The target was UPF0250 protein E2O56_02265, from Pseudomonadota.

Target sequence: MSKQESVFEFPCEFPIKVVGKAAPSFQTTIMDIVRRHVPDLTEDSVRSTGSKKGKFVSLTITIVATGREQLDSIYRDLSSCDSVLMAL

Starting nanobody (VHH), numbered sequentially along the chain: QVQLVESGGGLVQAGGSLRLSCAASERIDDFVFIGWFRQAPGKEREFVAAIIIDFDSTDYADSVKGRFTISRDNNKNTISLQMNSLKPEDTAVYYCAAVIEDRRHRPDGLGFHWGQGTQVTVSS

Structure prediction before any mutation:
Amino acid sequence: MSKQESVFEFPCEFPIKVVGKAAPSFQTTIMDIVRRHVPDLTEDSVRSTGSKKGKFVSLTITIVATGREQLDSIYRDLSSCDSVLMAL
Amino acid sequence: QVQLVESGGGLVQAGGSLRLSCAASERIDDFVFIGWFRQAPGKEREFVAAIIIDFDSTDYADSVKGRFTISRDNNKNTISLQMNSLKPEDTAVYYCAAVIEDRRHRPDGLGFHWGQGTQVTVSS
């Protein structure tokens, strides 16, 4: 299960952290997944950090979450993505 | 096959401290992620703290920042969670969890490799 807590009050600012293998398409792929559930998601919402050895990329995508079902759907789609090693 | 074994749980009064340990069957440097989750009765499992190895960074849930500290000992293949200023709300089973890159050892569907858990009970 993700970082969800049973006492979240929506709407709330929610940082989604996703780690995957470094690839040119990684950020675009992840942003497309999240945008399915957050249609107004912009590139300003994402921060990207490469690992020290260059093998991995970490994305932090900050959204305004509107409900538990929205978050569950996002994490389900991320967990189904082969490029994703983990989502928190 | 990744194996994770937690220890250090117990009963402690509010305001007290505990130190949890997790022994790993792999070198700590071979993980992408290694850390701690917890699950209180009737609640979903929640993130507590982690080391993200190649980023040389740590991450904490907001509810534990300033009170909990994660660390690693590469020589012993362990991570630890120092838990200070414990509250009754911290009562849970604490699980060590990890992600490894090797596809032969990837968990089902991006799931974590999990330990069996150690009980922490904080009494008022």
């Amino acid at each position: 299960m993700s970082k969800q807590e049973s006492v979240f009050e929506f709407p709330c600012e929610f940082p989604i952290k996703v780690v995957g293998k470094a690839a040119p398409s990684f950020q675009t792929t992840i942003m497309d997944i999240v945008r399915r559930h957050v249609p107004d998601l912009t590139e300003d919402s994402v921060r990207s950090t490469g690992s020290k050895k260059g093998k991995f990329v970490s994305l932090t995508i900050t959204i305004v979450a509107t409900g538990r079902e929205q978050l569950d759907s996002i994490y389900r789609d991320l967990s189904s993505c082969d490029s994703v090693l983990m989502a928190l | 096959q990744v194996q994770l074994v937690e220890s250090g749980g117990g009963l402690v009064q509010a305001g007290g401290s505990l130190r949890l340990s997790c022994a790993a069957s792999e070198r700590i440097d071979d993980f992408v992620f290694i850390g701690w989750f917890r699950q209180a009765p009737g609640k979903e499992r929640e993130f507590v703290a982690a080391i993200i190895i190649d980023f040389d960074s740590t991450d904490y849930a907001d509810s534990v920042k300033g009170r909990f500290t994660i660390s690693r000992d590469n020589n012993k293949n362990t991570i630890s969670l120092q838990m200070n200023s414990l509250k009754p709300e911290d009562t849970a089973v604490y699980y060590c969890a990890a992600v490894i890159e090797d596809r032969r050892h990837r968990p089902d569907g991006l799931g974590f490799h999990w330990g069996q858990g150690t009980q922490v009970t904080v009494s008022s």

All structures and binding outcomes described here came from computation, and none was measured.

The first candidate, D54W in the binder's CDR2, was predicted to weaken binding. It replaced a small acidic side chain with a bulky aromatic one. Neither the starting design nor the candidate could be placed reliably on the target, so no contact explained the result, and the starting design remained the parent.

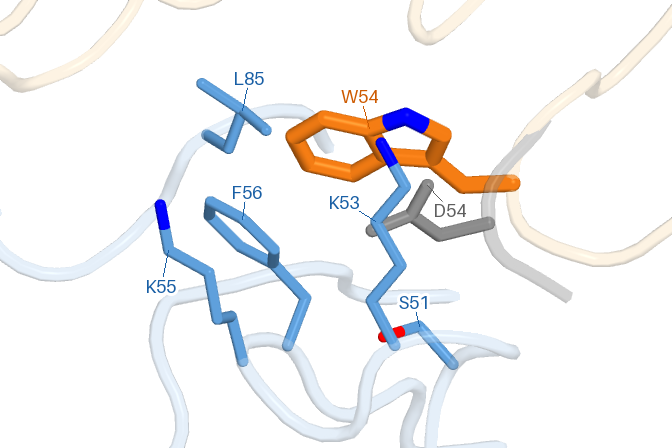
Close-up of D54W near target S51, K53, K55, F56 and L85, with the old side chain in gray, the new one in orange and target residues in blue. Here and below, any dashes link polar atoms that lie close in one sampled model; the discussion ignores those that don't recur across predictions.

D56G, also in CDR2, was predicted to weaken binding as well. Glycine removes a negative charge and gives the backbone more freedom, but with the binding geometry still uncertain, neither effect could be tied to the outcome.

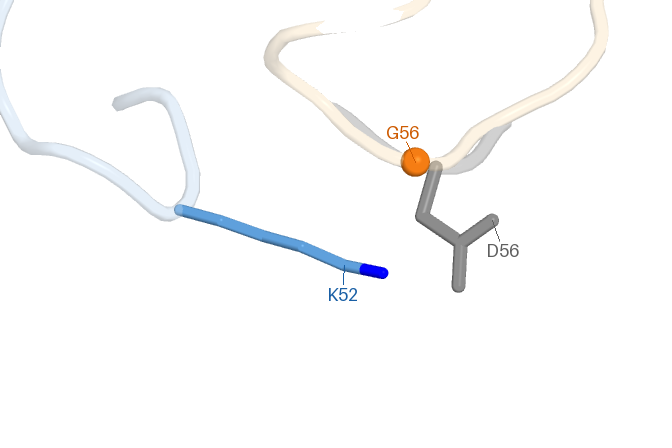
Close-up of D56G with target K52.

At the same position, D56W was also predicted to weaken binding, again without a dependable model of the complex. Both the smallest and the largest residue had now fared worse than aspartate, which suggested that its charge or polarity mattered more than its size.

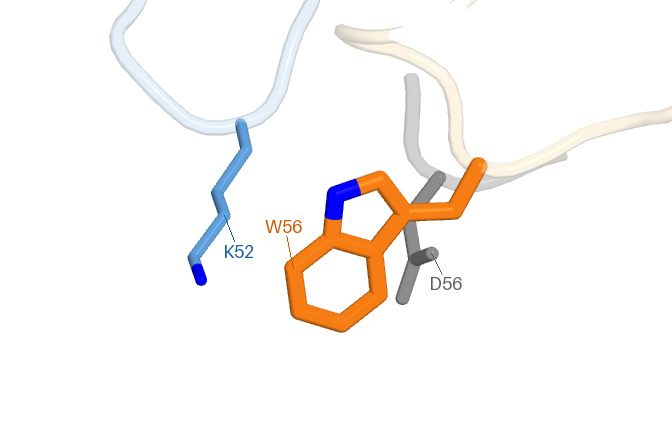
Close-up of D56W with target K52.

The CDR2 change F55L was predicted to weaken binding. Leucine kept the position hydrophobic but gave up the flat aromatic ring. The ring may have been useful, although the binder's placement was too uncertain to show what it touched.

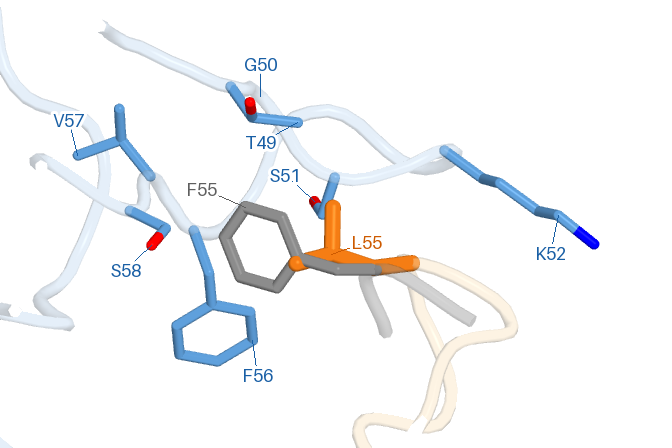
Close-up of F55L with target T49, G50, S51, K52, F56, V57 and S58.

In CDR1, F33H gave a candidate predicted to bind more weakly than the parent. Histidine retains a ring, but a smaller and more polar one. There were no trustworthy contacts to compare on either side of the change.

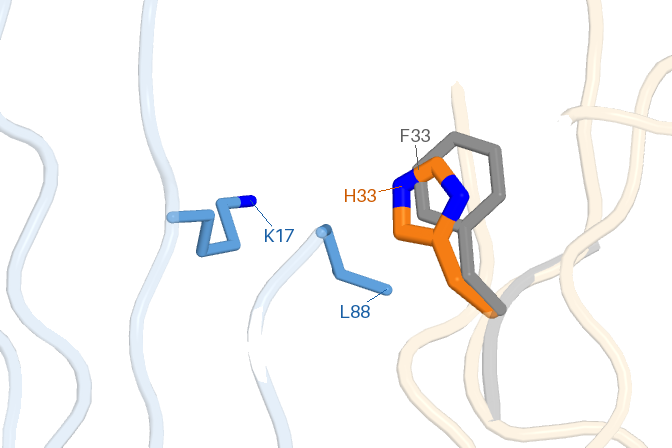
Close-up of F33H with target K17 and L88, the old binder laid onto the new pose.

V99P, near the base of CDR3, was predicted to weaken binding. Proline restricts the backbone and removes an amide hydrogen, so it may have disturbed the start of the loop. The orientation on the target remained unresolved, and the parent was still the starting design.

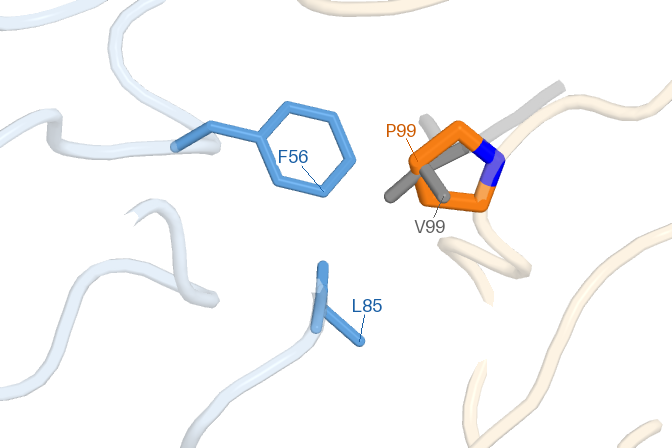
Close-up of V99P with target F56 and L85, the old binder laid onto the new pose.

F31L, in CDR1, was predicted to strengthen binding. The binder now settled into a defined position, yet its L31 made no consistent contact with the target. The benefit was therefore probably indirect, perhaps because the smaller side chain altered how CDR1 sat against the neighboring loops. This candidate became the parent.

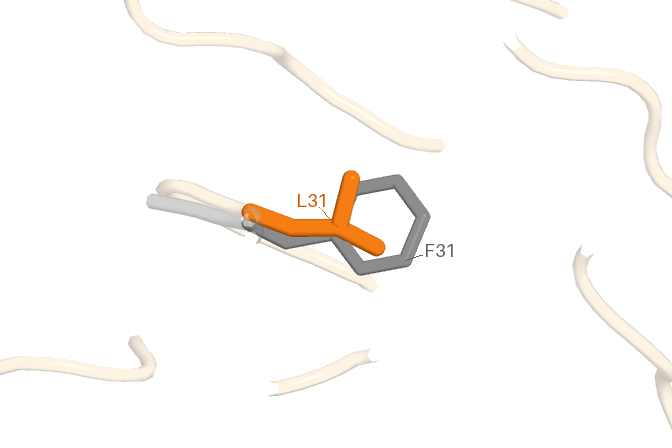
Close-up of F31L, with no target residue near enough to be drawn.

V99S was predicted to weaken binding sharply. The parent's V99 had only grazed target L85 and M86, but with serine there the complex no longer had a reliable arrangement. So large an effect from such light contact suggested that valine also supported the base of CDR3, a role that neither polar serine nor the earlier proline seemed able to fill.

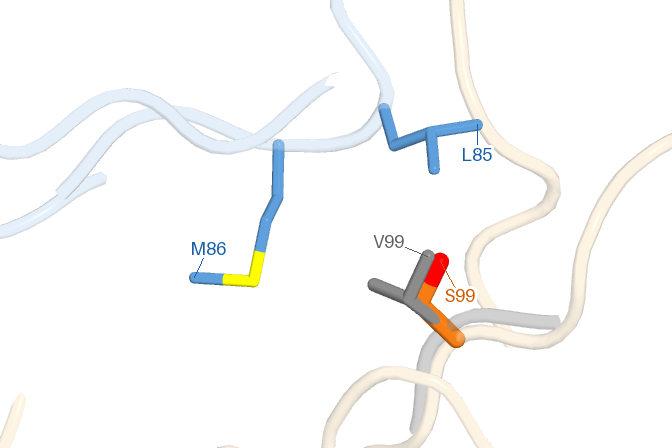
Close-up of V99S with target L85 and M86, the variant laid onto the earlier design's pose.

Farther along CDR3, R106V left predicted binding about the same. The arginine had hydrogen-bonded to the backbone of target L85, whereas valine made no lasting contact. Binder R103 gave up its contact with target D82 and formed a hydrogen bond to the L85 backbone, which may have compensated. The change was not carried forward.

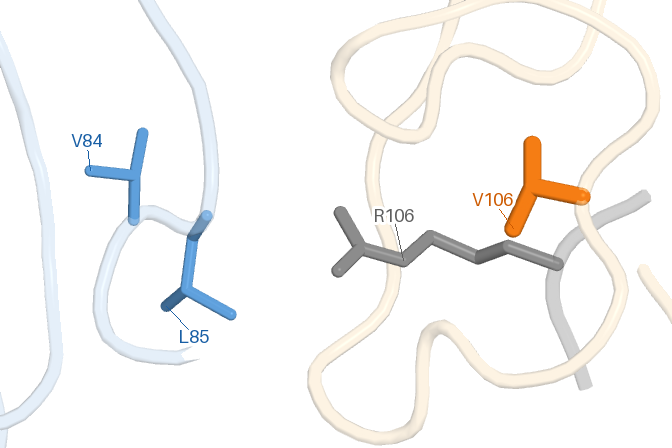
Close-up of R106V with target V84 and L85.

I52L, in CDR2, was predicted to strengthen binding greatly. Isoleucine had brushed only target K17, while leucine reached lightly to K17, V19 and M86, all on strands. Elsewhere, binder F37 came to rest against target L88, and binder D54 met target K53 and hydrogen-bonded to its backbone. The salt bridge from binder D56 to target K52 was lost, as was the hydrogen bond from binder R106 to target L85.

Leucine has the same size as isoleucine but branches farther from the backbone, and that shape may have let the binder seat itself better on the strands. The parent now carried F31L+I52L.

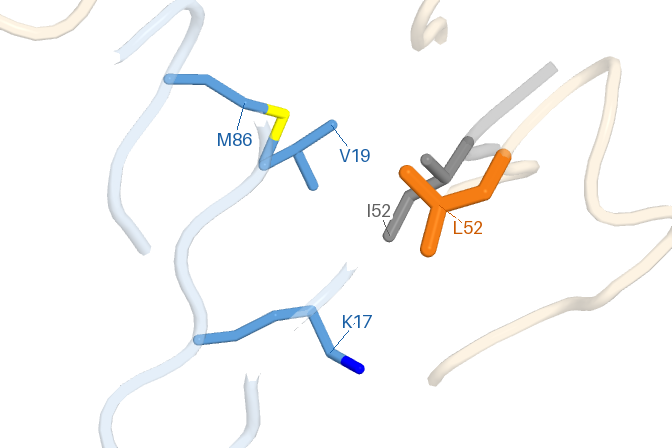
Close-up of I52L with target K17, V19 and M86.

The CDR3 change R103F was predicted to weaken binding substantially. Arginine had hydrogen-bonded to the backbones of target C81 and V84 and lain against D82 and L85. Phenylalanine instead pressed against target K21, S83, V84 and L85. Binder E101 lost both its close contact and its salt bridge with target K21, and binder F37 lost touch with target S2. The rigid ring may have intruded on K21 and disrupted a useful charge pair.

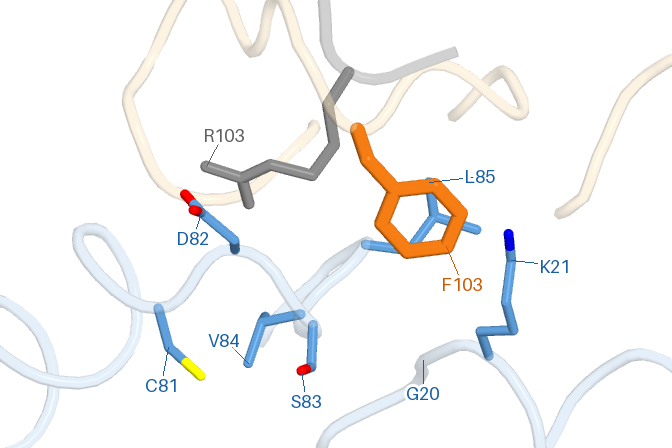
Close-up of R103F with target G20, K21, C81, D82, S83, V84 and L85.

With R103A, predicted binding was essentially unchanged. Alanine retained none of the arginine's contacts with target C81, D82, V84 and L85, while binder L110 gained one with target A87. The arginine's hydrogen bonds thus appeared dispensable, and the cost of phenylalanine more likely came from the ring it introduced. The parent kept R103.

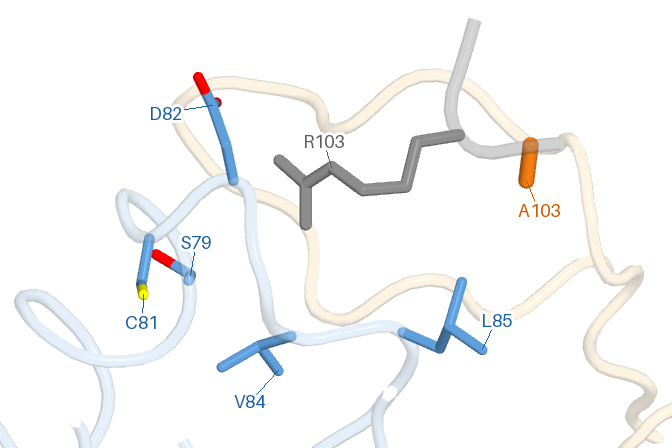
Close-up of R103A with target S79, C81, D82, V84 and L85.

E101F, also in CDR3, was predicted to weaken binding severely. Glutamate had lain against target K21, K55 and F56, forming salt bridges with both lysines. Phenylalanine held no stable contact with the target, and the contact between binder F37 and target S2 also disappeared. An uncharged ring was apparently a poor match for this positively charged patch.

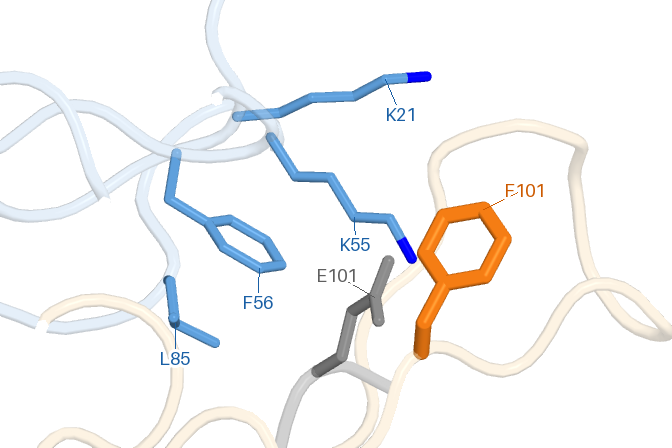
Close-up of E101F with target K21, K55, F56 and L85.

Back in CDR2, L52Y was predicted to strengthen binding. Where leucine had just reached target K17, V19 and M86, tyrosine sat firmly against all three. Its broad ring probably filled the space over the valine, the methionine and the lysine's hydrocarbon stem more completely. Binder R106 gained a hydrogen bond to the backbone of target V84, and binder F112 gained contact with target L88.

The candidate came out ahead despite losing the salt bridge from binder D59 to target K17 and the contact of binder F37 with target S2. It became the parent, with L31 and Y52.

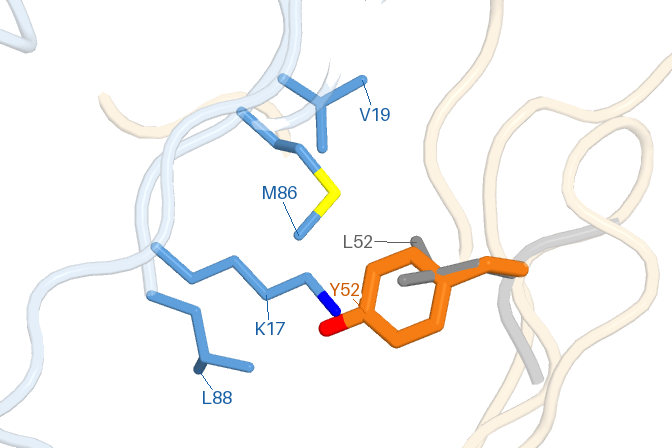
Close-up of L52Y with target K17, V19, M86 and L88.

F55V was predicted to weaken binding by a wide margin. The parent's F55 covered target V19, T49, G50, S51, F56, V57 and S58, and valine kept only S51. Binder D54 lost its hydrogen bond to the target K53 backbone, while binder L110 and F112 lost contact with target Y75 and L88, respectively. A new salt bridge from binder D56 to target K52 did not make up for this. Together with F55L, the result suggested that this stretch of strands needed a broad ring, and that hydrophobicity alone was insufficient.

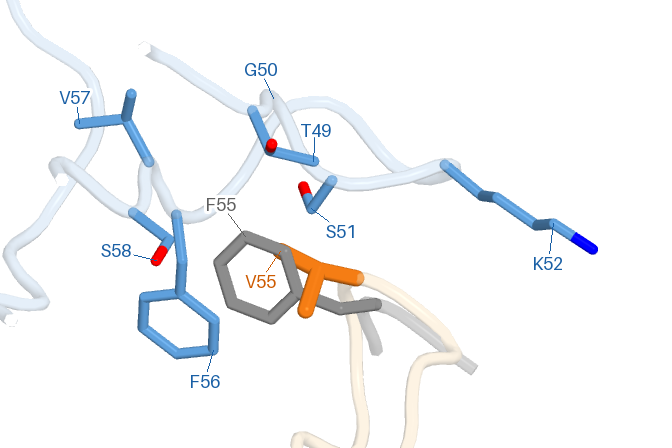
Close-up of F55V with target T49, G50, S51, K52, F56, V57 and S58.

E101D was predicted neither to strengthen nor to weaken binding appreciably. The shorter aspartate no longer reached target K55, but it kept the salt bridge to K21 and the contact with F56. In the framework, binder E44 gained a contact with target Q4. Set beside E101F, this suggested that a negative charge near K21 mattered more than bridging both lysines. The parent retained glutamate.

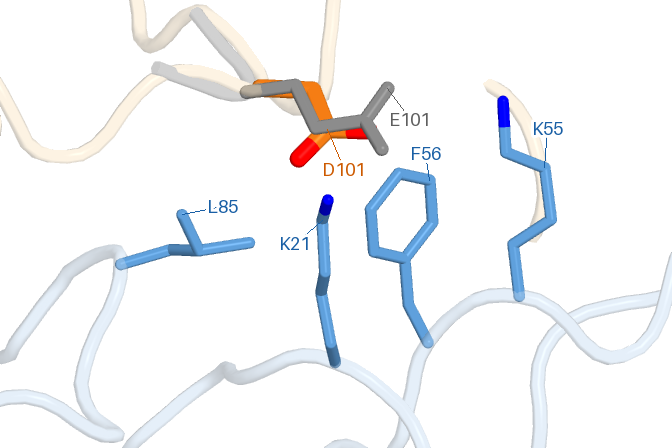
Close-up of E101D with target K21, K55, F56 and L85.

R106L made little difference to predicted binding. In this parent, the arginine hydrogen-bonded to the backbones of target S79, C81 and V84, whereas leucine had no persistent contact. Binder L110 also lost its contact with target Y75 and its backbone hydrogen bond with target A87. In exchange, binder F33 met target L88 and binder D54 met target K52. As with R106V, small rearrangements seemed to absorb the loss of the arginine, and the change was not kept.

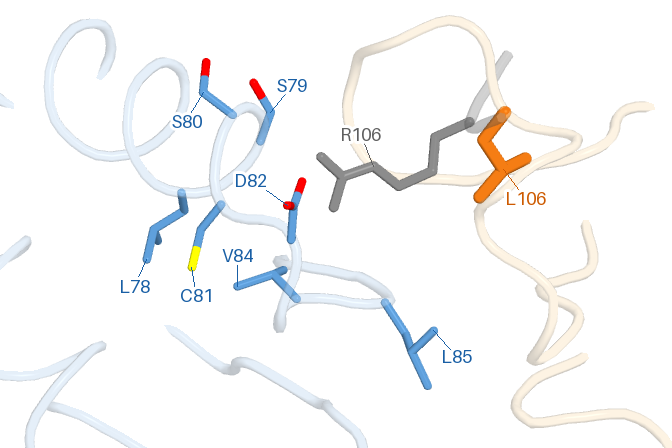
Close-up of R106L with target L78, S79, S80, C81, D82, V84 and L85.

In CDR1, V32T was predicted to weaken binding markedly. Valine had rested against target F56, while threonine touched target L85 instead. Binder D54 lost its contact and hydrogen bond with target S51, along with its hydrogen bond to the K53 backbone. Threonine is close to valine in shape but has a hydroxyl in place of a methyl group. That polar group probably suited the F56 ring poorly, and the resulting shift may have unsettled CDR2.

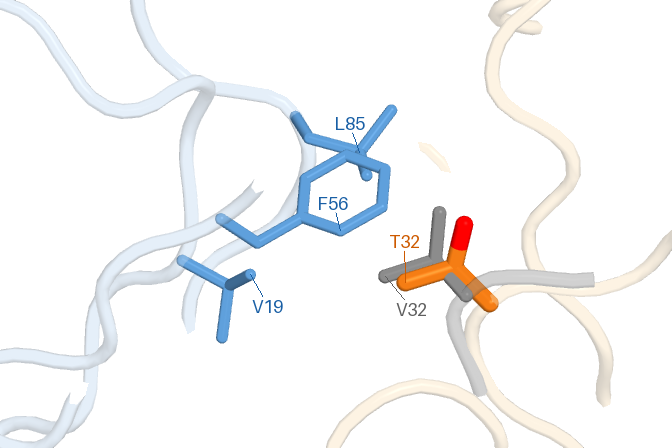
Close-up of V32T with target V19, F56 and L85.

The best design overall was the L52Y candidate, which differed from the start by F31L+I52Y. It was predicted to bind far more strongly than the starting design, and its interface was modelled with confidence.

Final sequence: QVQLVESGGGLVQAGGSLRLSCAASERIDDLVFIGWFRQAPGKEREFVAAIYIDFDSTDYADSVKGRFTISRDNNKNTISLQMNSLKPEDTAVYYCAAVIEDRRHRPDGLGFHWGQGTQVTVSS

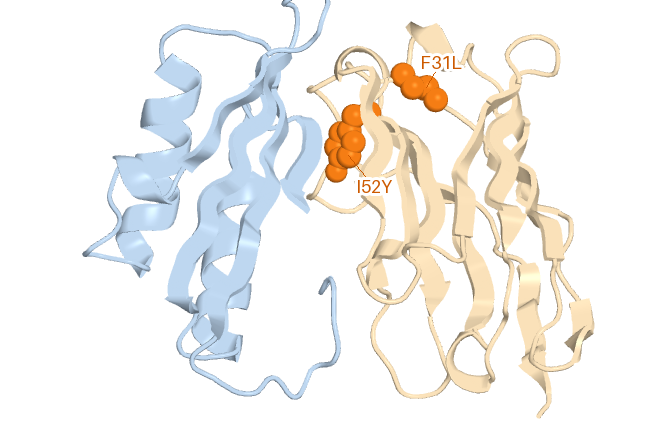
The whole final complex, with the target in pale blue, the binder in pale orange and the side chains that differ from the start as orange spheres.

For this target, the predictions favored a binder that covered the exposed strands with well-fitted aromatic and nonpolar side chains. In CDR2, that meant tyrosine at position 52 over target K17, V19 and M86, and phenylalanine at 55 across target V19, T49 to S51 and F56 to S58. They also favored binder V32 against target F56, binder V99 beside target L85 and M86, and leucine over phenylalanine at binder position 31, probably for an indirect reason. Binder F33, F37, F47 and F112 extended the nonpolar cover over target M86 and L88, and binder L110 lay against target Y75 and S79, although most of these were never varied.

Among polar residues, the predictions favored an acid at binder position 101, either glutamate or aspartate, paired with target K21. They also supported keeping binder D54 and D56 beside the target's S51 to K53 loop, though those replacements were tried only while the binder's placement was uncertain. Binder R103 and R106 could each be replaced at little predicted cost, despite their hydrogen bonds to the target's backbone.

The changes to avoid, on these predictions, were smaller aliphatic residues at binder position 55, polar residues at 32 or 99, proline at 99, histidine at 33, glycine at 56, and bulky aromatic rings at 54, 56, 101 or 103.